# Mutating an antibody Fv against the DivIB POTRA domain

The surface covered by this antibody Fv consisted of a short helix, a neighboring strand and the lysine-rich loops around them, on the POTRA domain of the cell division protein DivIB from Pediococcus pentosaceus.

Target sequence: SRVQKFSVSGNKRVSTAKILKNVSIKKNDVILTSIFKEGKFENNLLKKNTDIKDATVSISWSGKVKIKVKEN

Starting Fv: VH: QVQLVQSGAEVKKPGASVKVSCKASGYDVDFLQFNWVRQAPRQGLEWMGMIELNSDFKRYAQKFKDRVTMTRDTSTSTVYMELSSLRSEDTAVYYCARFPLYYIYHEEDYWGQGTLVTVSS VL: DIVMTQTPLSLSVTPGQPASISCRSSESLLLGNGDYGLYWYLHKPGQPPQLLIYLGSNRASGVPDRFSGSGSGTDFTLKISRVEAEDVGVYYCMQHGYDYGTFGGGTKVEIK

Predicted starting complex, target first:
């Protein structure tokens, strides 16, 4: 199955678009390969966004991507 | 199907405020961000700002920064644009829109039907 | 803010003839993935703006192939290979990268 929906929360100063751009998960990405990369997506987001202190990326088998961030 | 439905036309006096709503509905679409765009008679399209439905992020155009407030009600998928200290040049059709979201491969855009706001004495 | 400068202000075109509209931005519109955050819209009276071209050169669904977009960096062009009566309206370029938008001043296209 494939990525279908996105939820981004916890941001105020960094837009959802910038977060999604830096996580690099897109609609219709293959869930099977994406789900094993959650930690990699989190690390990439933190590297590219110095205003984000902490990030959690969760990818469900139903195709939902949830991204929770804490800003500095 | 996917719809952005705006509140109805309004007539206001100079110095008043107006609050326009935009309710999003539809399946299999991420509404993440909403943009407000207006067009006054004999004028071009003007971007006023954007608000995110599910976060605290919002951004206003510099021209409107001191007079515009955008708010949201996540539970009803509704966003609002309030413009204060109205002048006659604020007479315009006001649109809400979801622009294409390229980074998640959402190529379609969606526009509300427009809300005419008339400011006259 | 990014300024979008659009020329000409108006075009009066004989039916069947080509038209060309230029849009220039004060900053590069290059996105991190190699695409350009540049969009072309047609706005007809009484209707919301209609998307024609997204990301610089891609035709939106249902848009005839007589419309094409090109350009890079700060310099972009919309071409209509053969103008038809239904193409009358005001054309706008718009920049939009992530969380911010700016429209050009518009180009009115009329049939002469």
């Amino acid at each position: 199955s494939r990525v279908q929906k996105f939820s981004v929360s916890g941001n105020k100063r960094v837009s959802t678009a910038k977060i999604l751009k830096n996580v690099s998960i897109k609609k219709n990405d293959v869930i099977l390969t994406s789900i094993f990369k959650e930690g990699k997506f989190e690390n990439n987001l933190l590297k590219k966004n110095t205003d984000i202190k902490d990030a959690t990326v969760s990818i469900s088998w139903s195709g939902k991507v949830k991204i929770k961030v804490k800003e500095n | 199907q996917v719809q952005l439905v705006q509140s109805g036309a309004e007539v206001k006096k100079p110095g008043a405020s107006v609050k326009v709503s935009c309710k999003a509905s539809g399946y299999d679409v991420d509404f993440l961000q909403f943009n407000w765009v207006r067009q006054a008679p004999r004028q071009g399209l003007e971007w006023m700002g954007m608000i995110e439905l599910n976060s605290d992020f919002k951004r206003y155009a510099q021209k409107f920064k001191d007079r515009v407030t955008m708010t949201r009600d996540t539970s009803t998928s509704t966003v609002y644009m309030e413009l204060s200290s109205l002048r006659s040049e604020d007479t315009a059709v006001y649109y809400c829109a979801r622009f294409p979201l390229y980074y998640i491969y959402h190529e379609e855009d969606y526009w509300g039907q427009g809300t005419l706001v008339t400011v006259s004495s | 803010d990014i300024v979008m400068t659009q020329t000409p202000l108006s075009l009066s075109v004989t039916p069947g003839q080509p038209a060309s509209i230029s849009c220039r931005s004060s900053e590069s519109l290059l996105l991190g993935n190699g695409d350009y955050g540049l969009y072309w819209y047609l706005h007809k009276p009484g209707q919301p703006p209609q998307l024609l071209i997204y990301l610089g050169s891609n035709r939106a669904s249902g848009v005839p192939d007589r419309f094409s977009g090109s350009g890079s960096g700060t310099d972009f062009t919309l071409k209509i290979s053969r103008v038809e009566a239904e193409d009358v309206g005001v054309y706008y370029c718009m920049q939009h990268g992530y969380d911010y938008g700016t429209f050009g001043g518009g180009t009115k296209v009329e049939i002469k």

All structures were predicted, and each outcome came from comparing computed interface scores, with nothing measured. Numbering is sequential along each chain. Antibody residues are marked heavy or light, and unmarked residues belong to the target.

At the start, heavy CDR-H1 met the strand at F6, and CDR-H2 lay along N11, K12, S15 and T16. CDR-H3 reached F6, L20, K21 and K27, while light Y98 rested against K18 and K21. Each variant was made from, and compared with, the best design so far, the incumbent.

## Heavy D56G

Heavy D56G was favored by the calculation and became the incumbent. The CDR-H2 aspartate had rested against K12, whereas glycine kept no steady contact. Elsewhere, heavy N54 gained hydrogen bonds to T16 and the V8 backbone, and heavy F31 met F6, although heavy D30 lost its bond to the F6 backbone. Glycine's flexibility may have let the loop settle more comfortably.

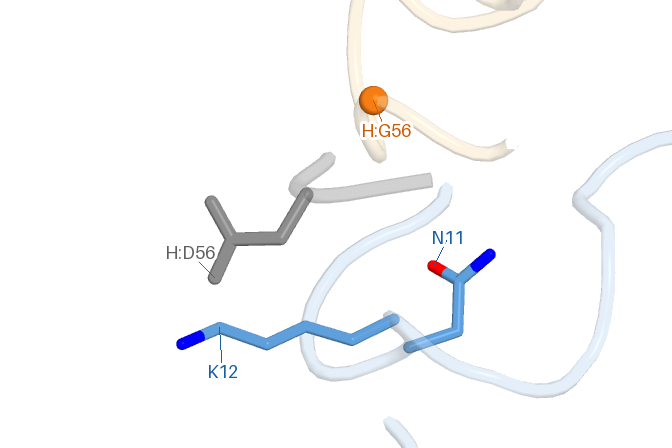
Heavy D56G near N11 and K12, with the old side chain in gray, the new residue in orange and target residues in blue. Only one of the repeated predictions is pictured each time, with dashes for its possible hydrogen bonds; a bond that most other predictions lack is treated as absent in the text.

## Heavy D28Y/E52D

The pair heavy D28Y/E52D was computed to be strongly unfavorable. Heavy position 28, in CDR-H1, only grazed K5 with either side chain. In CDR-H2, heavy E52 had packed against S15 and T16, hydrogen bonding to T16 and to the backbone of T16 and A17. Aspartate retained only the T16 interactions. The heavy N54 bond to T16 and the light Y98 contact with K18 also disappeared.

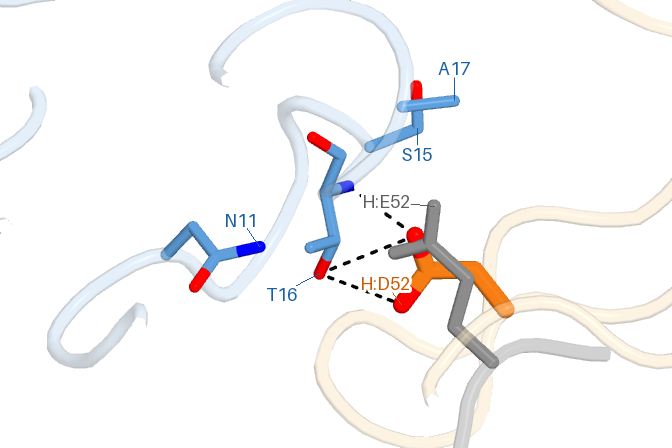
Heavy E52D with target N11, S15, T16 and A17.

## Heavy E52D/Y103P

Heavy E52D/Y103P was far inferior by the score. Aspartate again lost S15 and A17, and heavy N54 lost T16. In CDR-H3, heavy Y103 had covered A17, L20 and K21, but proline touched K26 instead. Heavy I104 lost its backbone pairing with K27 and heavy Y105 left K26, despite a new bond from light D99 to S15. Proline may have distorted the loop, though its effect was not isolated.

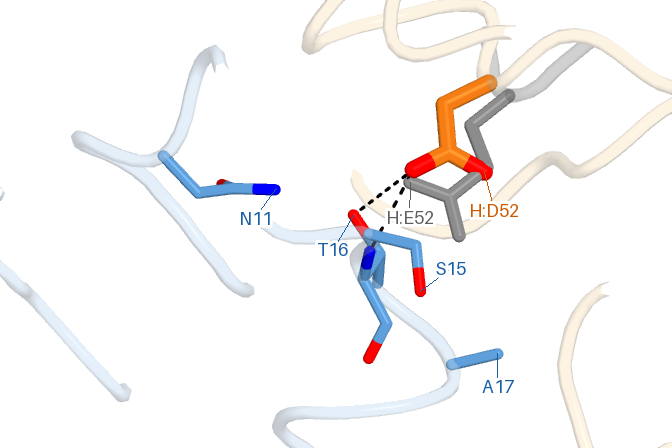
Heavy E52D beside N11, S15, T16 and A17 of the target.

## Heavy E52D

On its own, heavy E52D was strongly disfavored by the calculation. Aspartate still touched and bonded to T16, but the S15 contact and the backbone bonds were gone, as was the heavy N54 bond to T16. The first turn of a helix exposes backbone NH groups that suit a carboxylate, and aspartate, a methylene shorter than glutamate, probably could not engage them as fully. This mutation could therefore account for both preceding results, without showing that its partners were harmless.

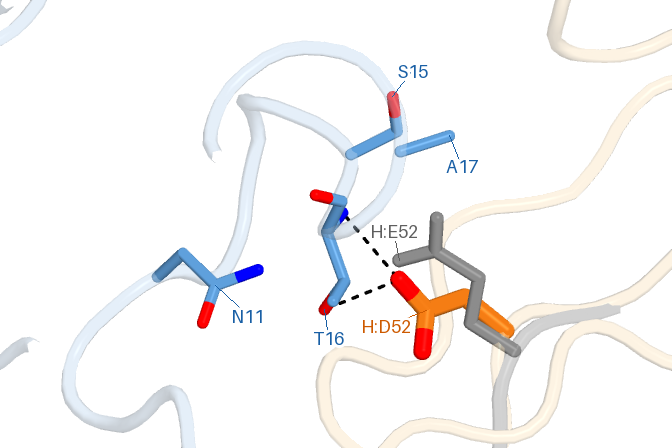
Heavy E52D and the target residues N11, S15, T16 and A17.

## Heavy E52N

Heavy E52N was computed to be highly unfavorable. The model could not place this variant reliably, so there were no new contacts to read. Asparagine lacks both the reach and the charge that glutamate presumably used at the start of the helix.

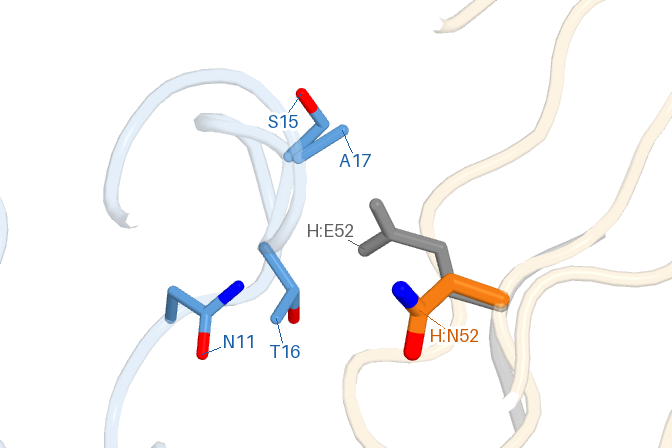
Heavy E52N laid onto the earlier design's pose, with N11, S15, T16 and A17.

## Heavy F31Y

Heavy F31Y scored about level with the incumbent and was not kept. The CDR-H1 phenylalanine had packed against F6, while tyrosine lay against T16 and L20. The ring apparently traded one patch for another of similar value.

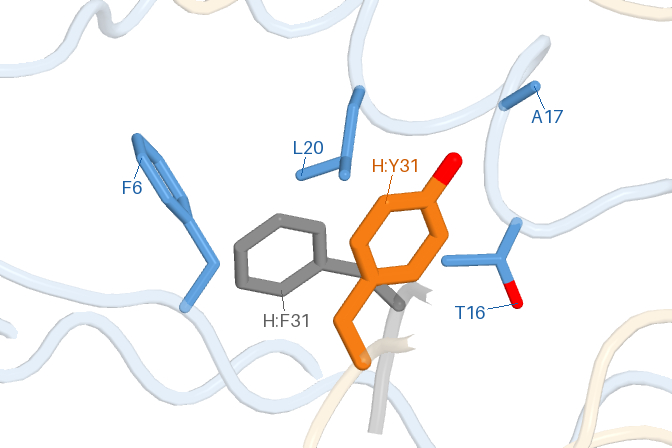
Heavy F31Y with target F6, T16, A17 and L20.

## Heavy Y103W

The calculation was essentially indifferent to heavy Y103W, and the incumbent stayed. The larger ring kept A17, L20 and K21, and the residue added K26 packing and a backbone bond with K27. Heavy D30 engaged K5 and the F6 backbone, and heavy F31 moved from F6 to T16. However, heavy N54 lost V8 and heavy S55 lost N11, so the gains may have been offset in CDR-H2.

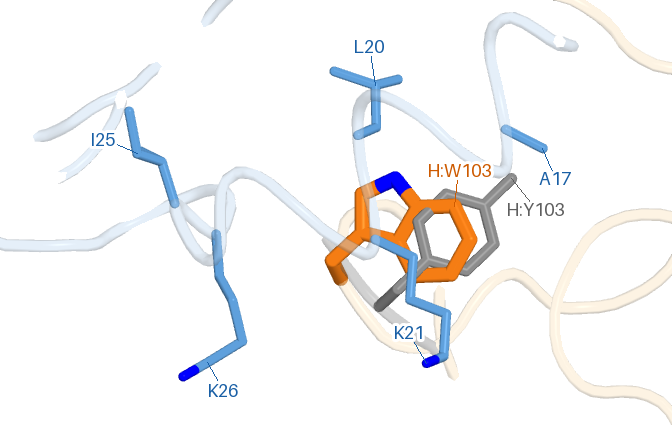
Heavy Y103W among target A17, L20, K21, I25 and K26.

## Heavy Q33W

By the score, heavy Q33W was far inferior. The CDR-H1 glutamine had only brushed A17, and the tryptophan variant had no dependable placement. A bulky indole may not have fitted so near the helix, but no contacts were available to confirm that.

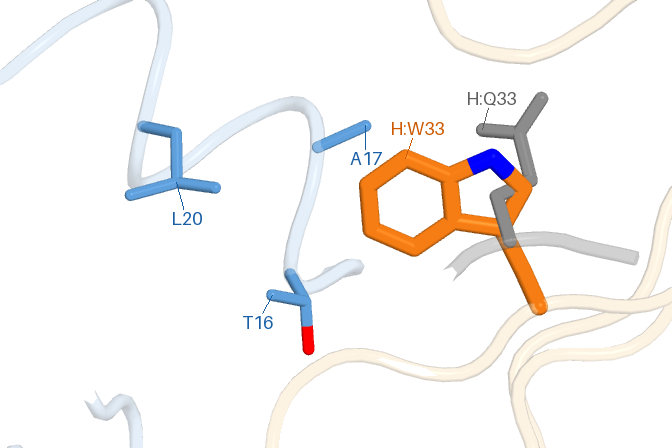
Heavy Q33W near target T16, A17 and L20.

## Heavy F31M/light Y98V

Combining heavy F31M/light Y98V left the score about unchanged, and neither was carried forward. Methionine packed against F6 as phenylalanine had. In CDR-L3, valine preserved the tyrosine's contacts with A17, K18 and K21. Neither site seemed to require an aromatic ring.

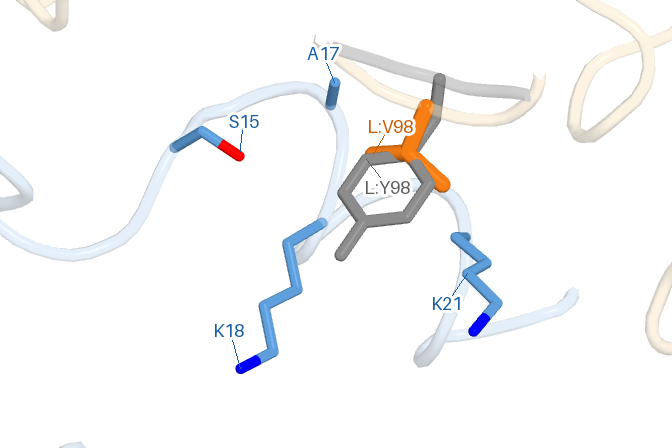
Light Y98V with target S15, A17, K18 and K21.

## Heavy E52L

The calculation heavily disfavored heavy E52L. No trustworthy pose emerged. A leucine side chain cannot accept hydrogen bonds, so it likely had no substitute for the glutamate's interactions with T16 and A17.

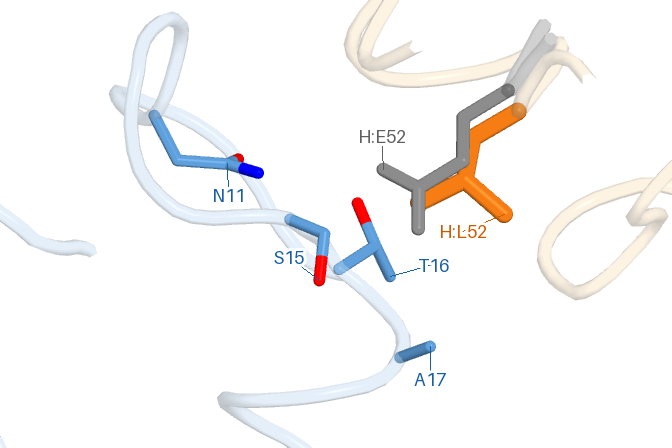
Heavy E52L superimposed on the earlier design's pose, beside N11, S15, T16 and A17.

## Heavy S55L/Y105E

Heavy S55L/Y105E was computed to be very unfavorable. In the incumbent, heavy S55 of CDR-H2 touched N11 and heavy Y105 of CDR-H3 lay against K26. The variant's pose was too uncertain to interpret. Crowding near N11 and lost aromatic packing along the lysine were both plausible, and the pair could not distinguish them.

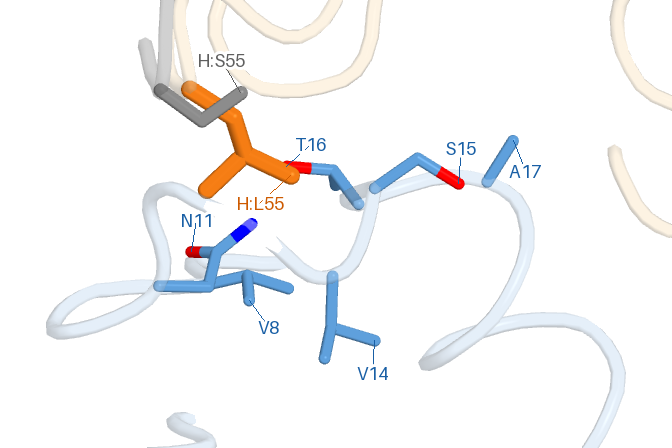
Heavy S55L laid onto the earlier design's pose, with V8, N11, V14, S15, T16 and A17.

## Heavy Y102E/H106D

Heavy Y102E/H106D was superior by the score and joined heavy D56G in the new incumbent. Within CDR-H3, heavy H106 had scarcely reached K27, whereas aspartate packed against it and formed a salt bridge. Heavy Y102 had skimmed K21, and glutamate there made no lasting contact. The heavy V29 backbone bonded to K5, and heavy D30 engaged K5 and the F6 backbone, while heavy F31 left F6 and heavy F57 left R13.

The salt bridge was the most visible explanation, but added negative charge near several lysines may also have helped. Neither mutation was tested alone.

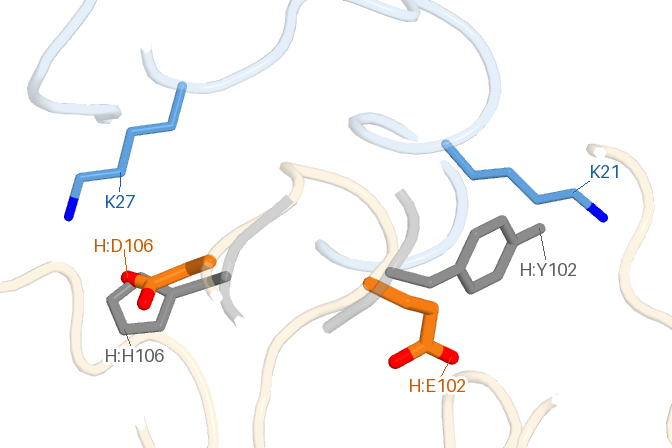
Heavy Y102E/H106D with target K21 and K27.

## Heavy D30Q/light Y98P

The variant heavy D30Q/light Y98P was disfavored by the calculation. Glutamine gave up the aspartate's packing on K5 and F6 and its bond to the F6 backbone, and heavy V29 lost K5. Light P98 kept K21 and added A17, while heavy F57 regained R13. The losses pointed to CDR-H1 loosening from the strand, although a cost from proline could not be excluded.

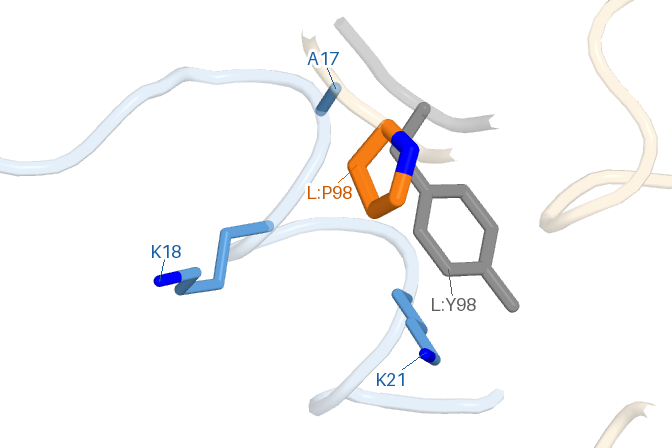
Light Y98P beside target A17, K18 and K21.

## Heavy Y103W on the D56G/Y102E/H106D background

In this setting, heavy Y103W was computed to be strongly unfavorable. Tryptophan again reached K26 and the K27 backbone, but it lost A17 and the pose shifted. The bonds from heavy V29 to K5 and heavy D30 to F6 broke, and heavy S55 left N11. New contacts of heavy F31 with T16 and heavy F57 with R13 and V14 evidently did not compensate. The mutation had been neutral earlier, which suggested that the altered CDR-H3 accommodated the larger ring less readily.

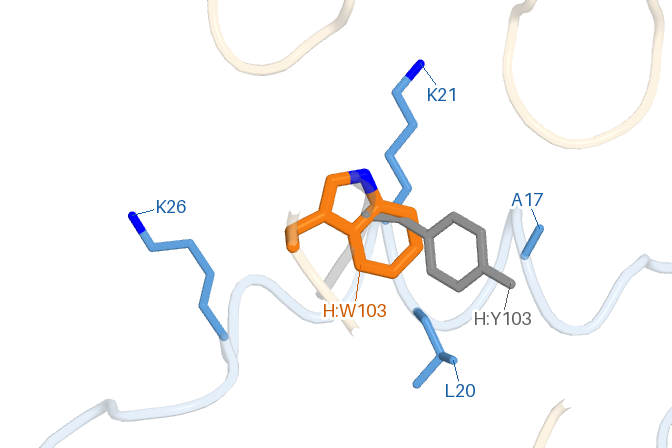
Heavy Y103W with target A17, L20, K21 and K26.

## Heavy E52L/N54I

Heavy E52L/N54I came out far inferior by the score. It removed the glutamate at the helix and an asparagine that by then only grazed V8, and it yielded no reliable pose. Heavy E52L had behaved similarly alone, so little could be inferred about isoleucine.

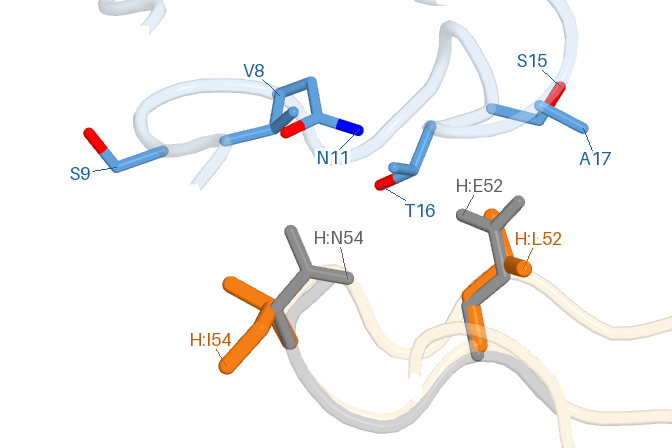
Heavy E52L/N54I laid onto the earlier design's pose, with V8, S9, N11, S15, T16 and A17.

## The final design and what this target wants

The best design carried heavy D56G/Y102E/H106D with an unchanged light chain. It was far superior to the start by the score, and its interface was predicted with confidence.

Final Fv: VH: QVQLVQSGAEVKKPGASVKVSCKASGYDVDFLQFNWVRQAPRQGLEWMGMIELNSGFKRYAQKFKDRVTMTRDTSTSTVYMELSSLRSEDTAVYYCARFPLEYIYDEEDYWGQGTLVTVSS VL: DIVMTQTPLSLSVTPGQPASISCRSSESLLLGNGDYGLYWYLHKPGQPPQLLIYLGSNRASGVPDRFSGSGSGTDFTLKISRVEAEDVGVYYCMQHGYDYGTFGGGTKVEIK

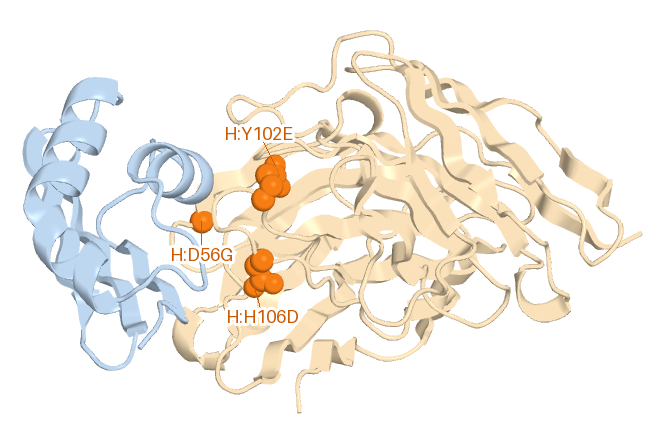
The final complex, with the target in pale blue, the binder in pale orange and the side chains that differ from the start as orange spheres.

Most clearly, the predictions favored glutamate at heavy 52, bonding to the start of the helix at T16 and A17. They also favored glycine at heavy 56 and the acidic pair at heavy 102 and 106, with the aspartate facing K27. Less directly, they supported aspartate at heavy 30 against the strand.

Heavy Y103 and I104 supplied aromatic and aliphatic packing around L20, with heavy I104 also pairing with the K27 backbone. Heavy S55, F57 and Y105 covered N11, S15 and K26, respectively. Heavy 31 and light 98 tolerated some other hydrophobic side chains.

The calculations argued against shorter or uncharged residues at heavy 52, tryptophan at heavy 33, and tryptophan at heavy 103 once the acidic pair was present. Heavy S55L/Y105E and the variants with proline at heavy 103 or light 98 were also disfavored, though only tested as combinations.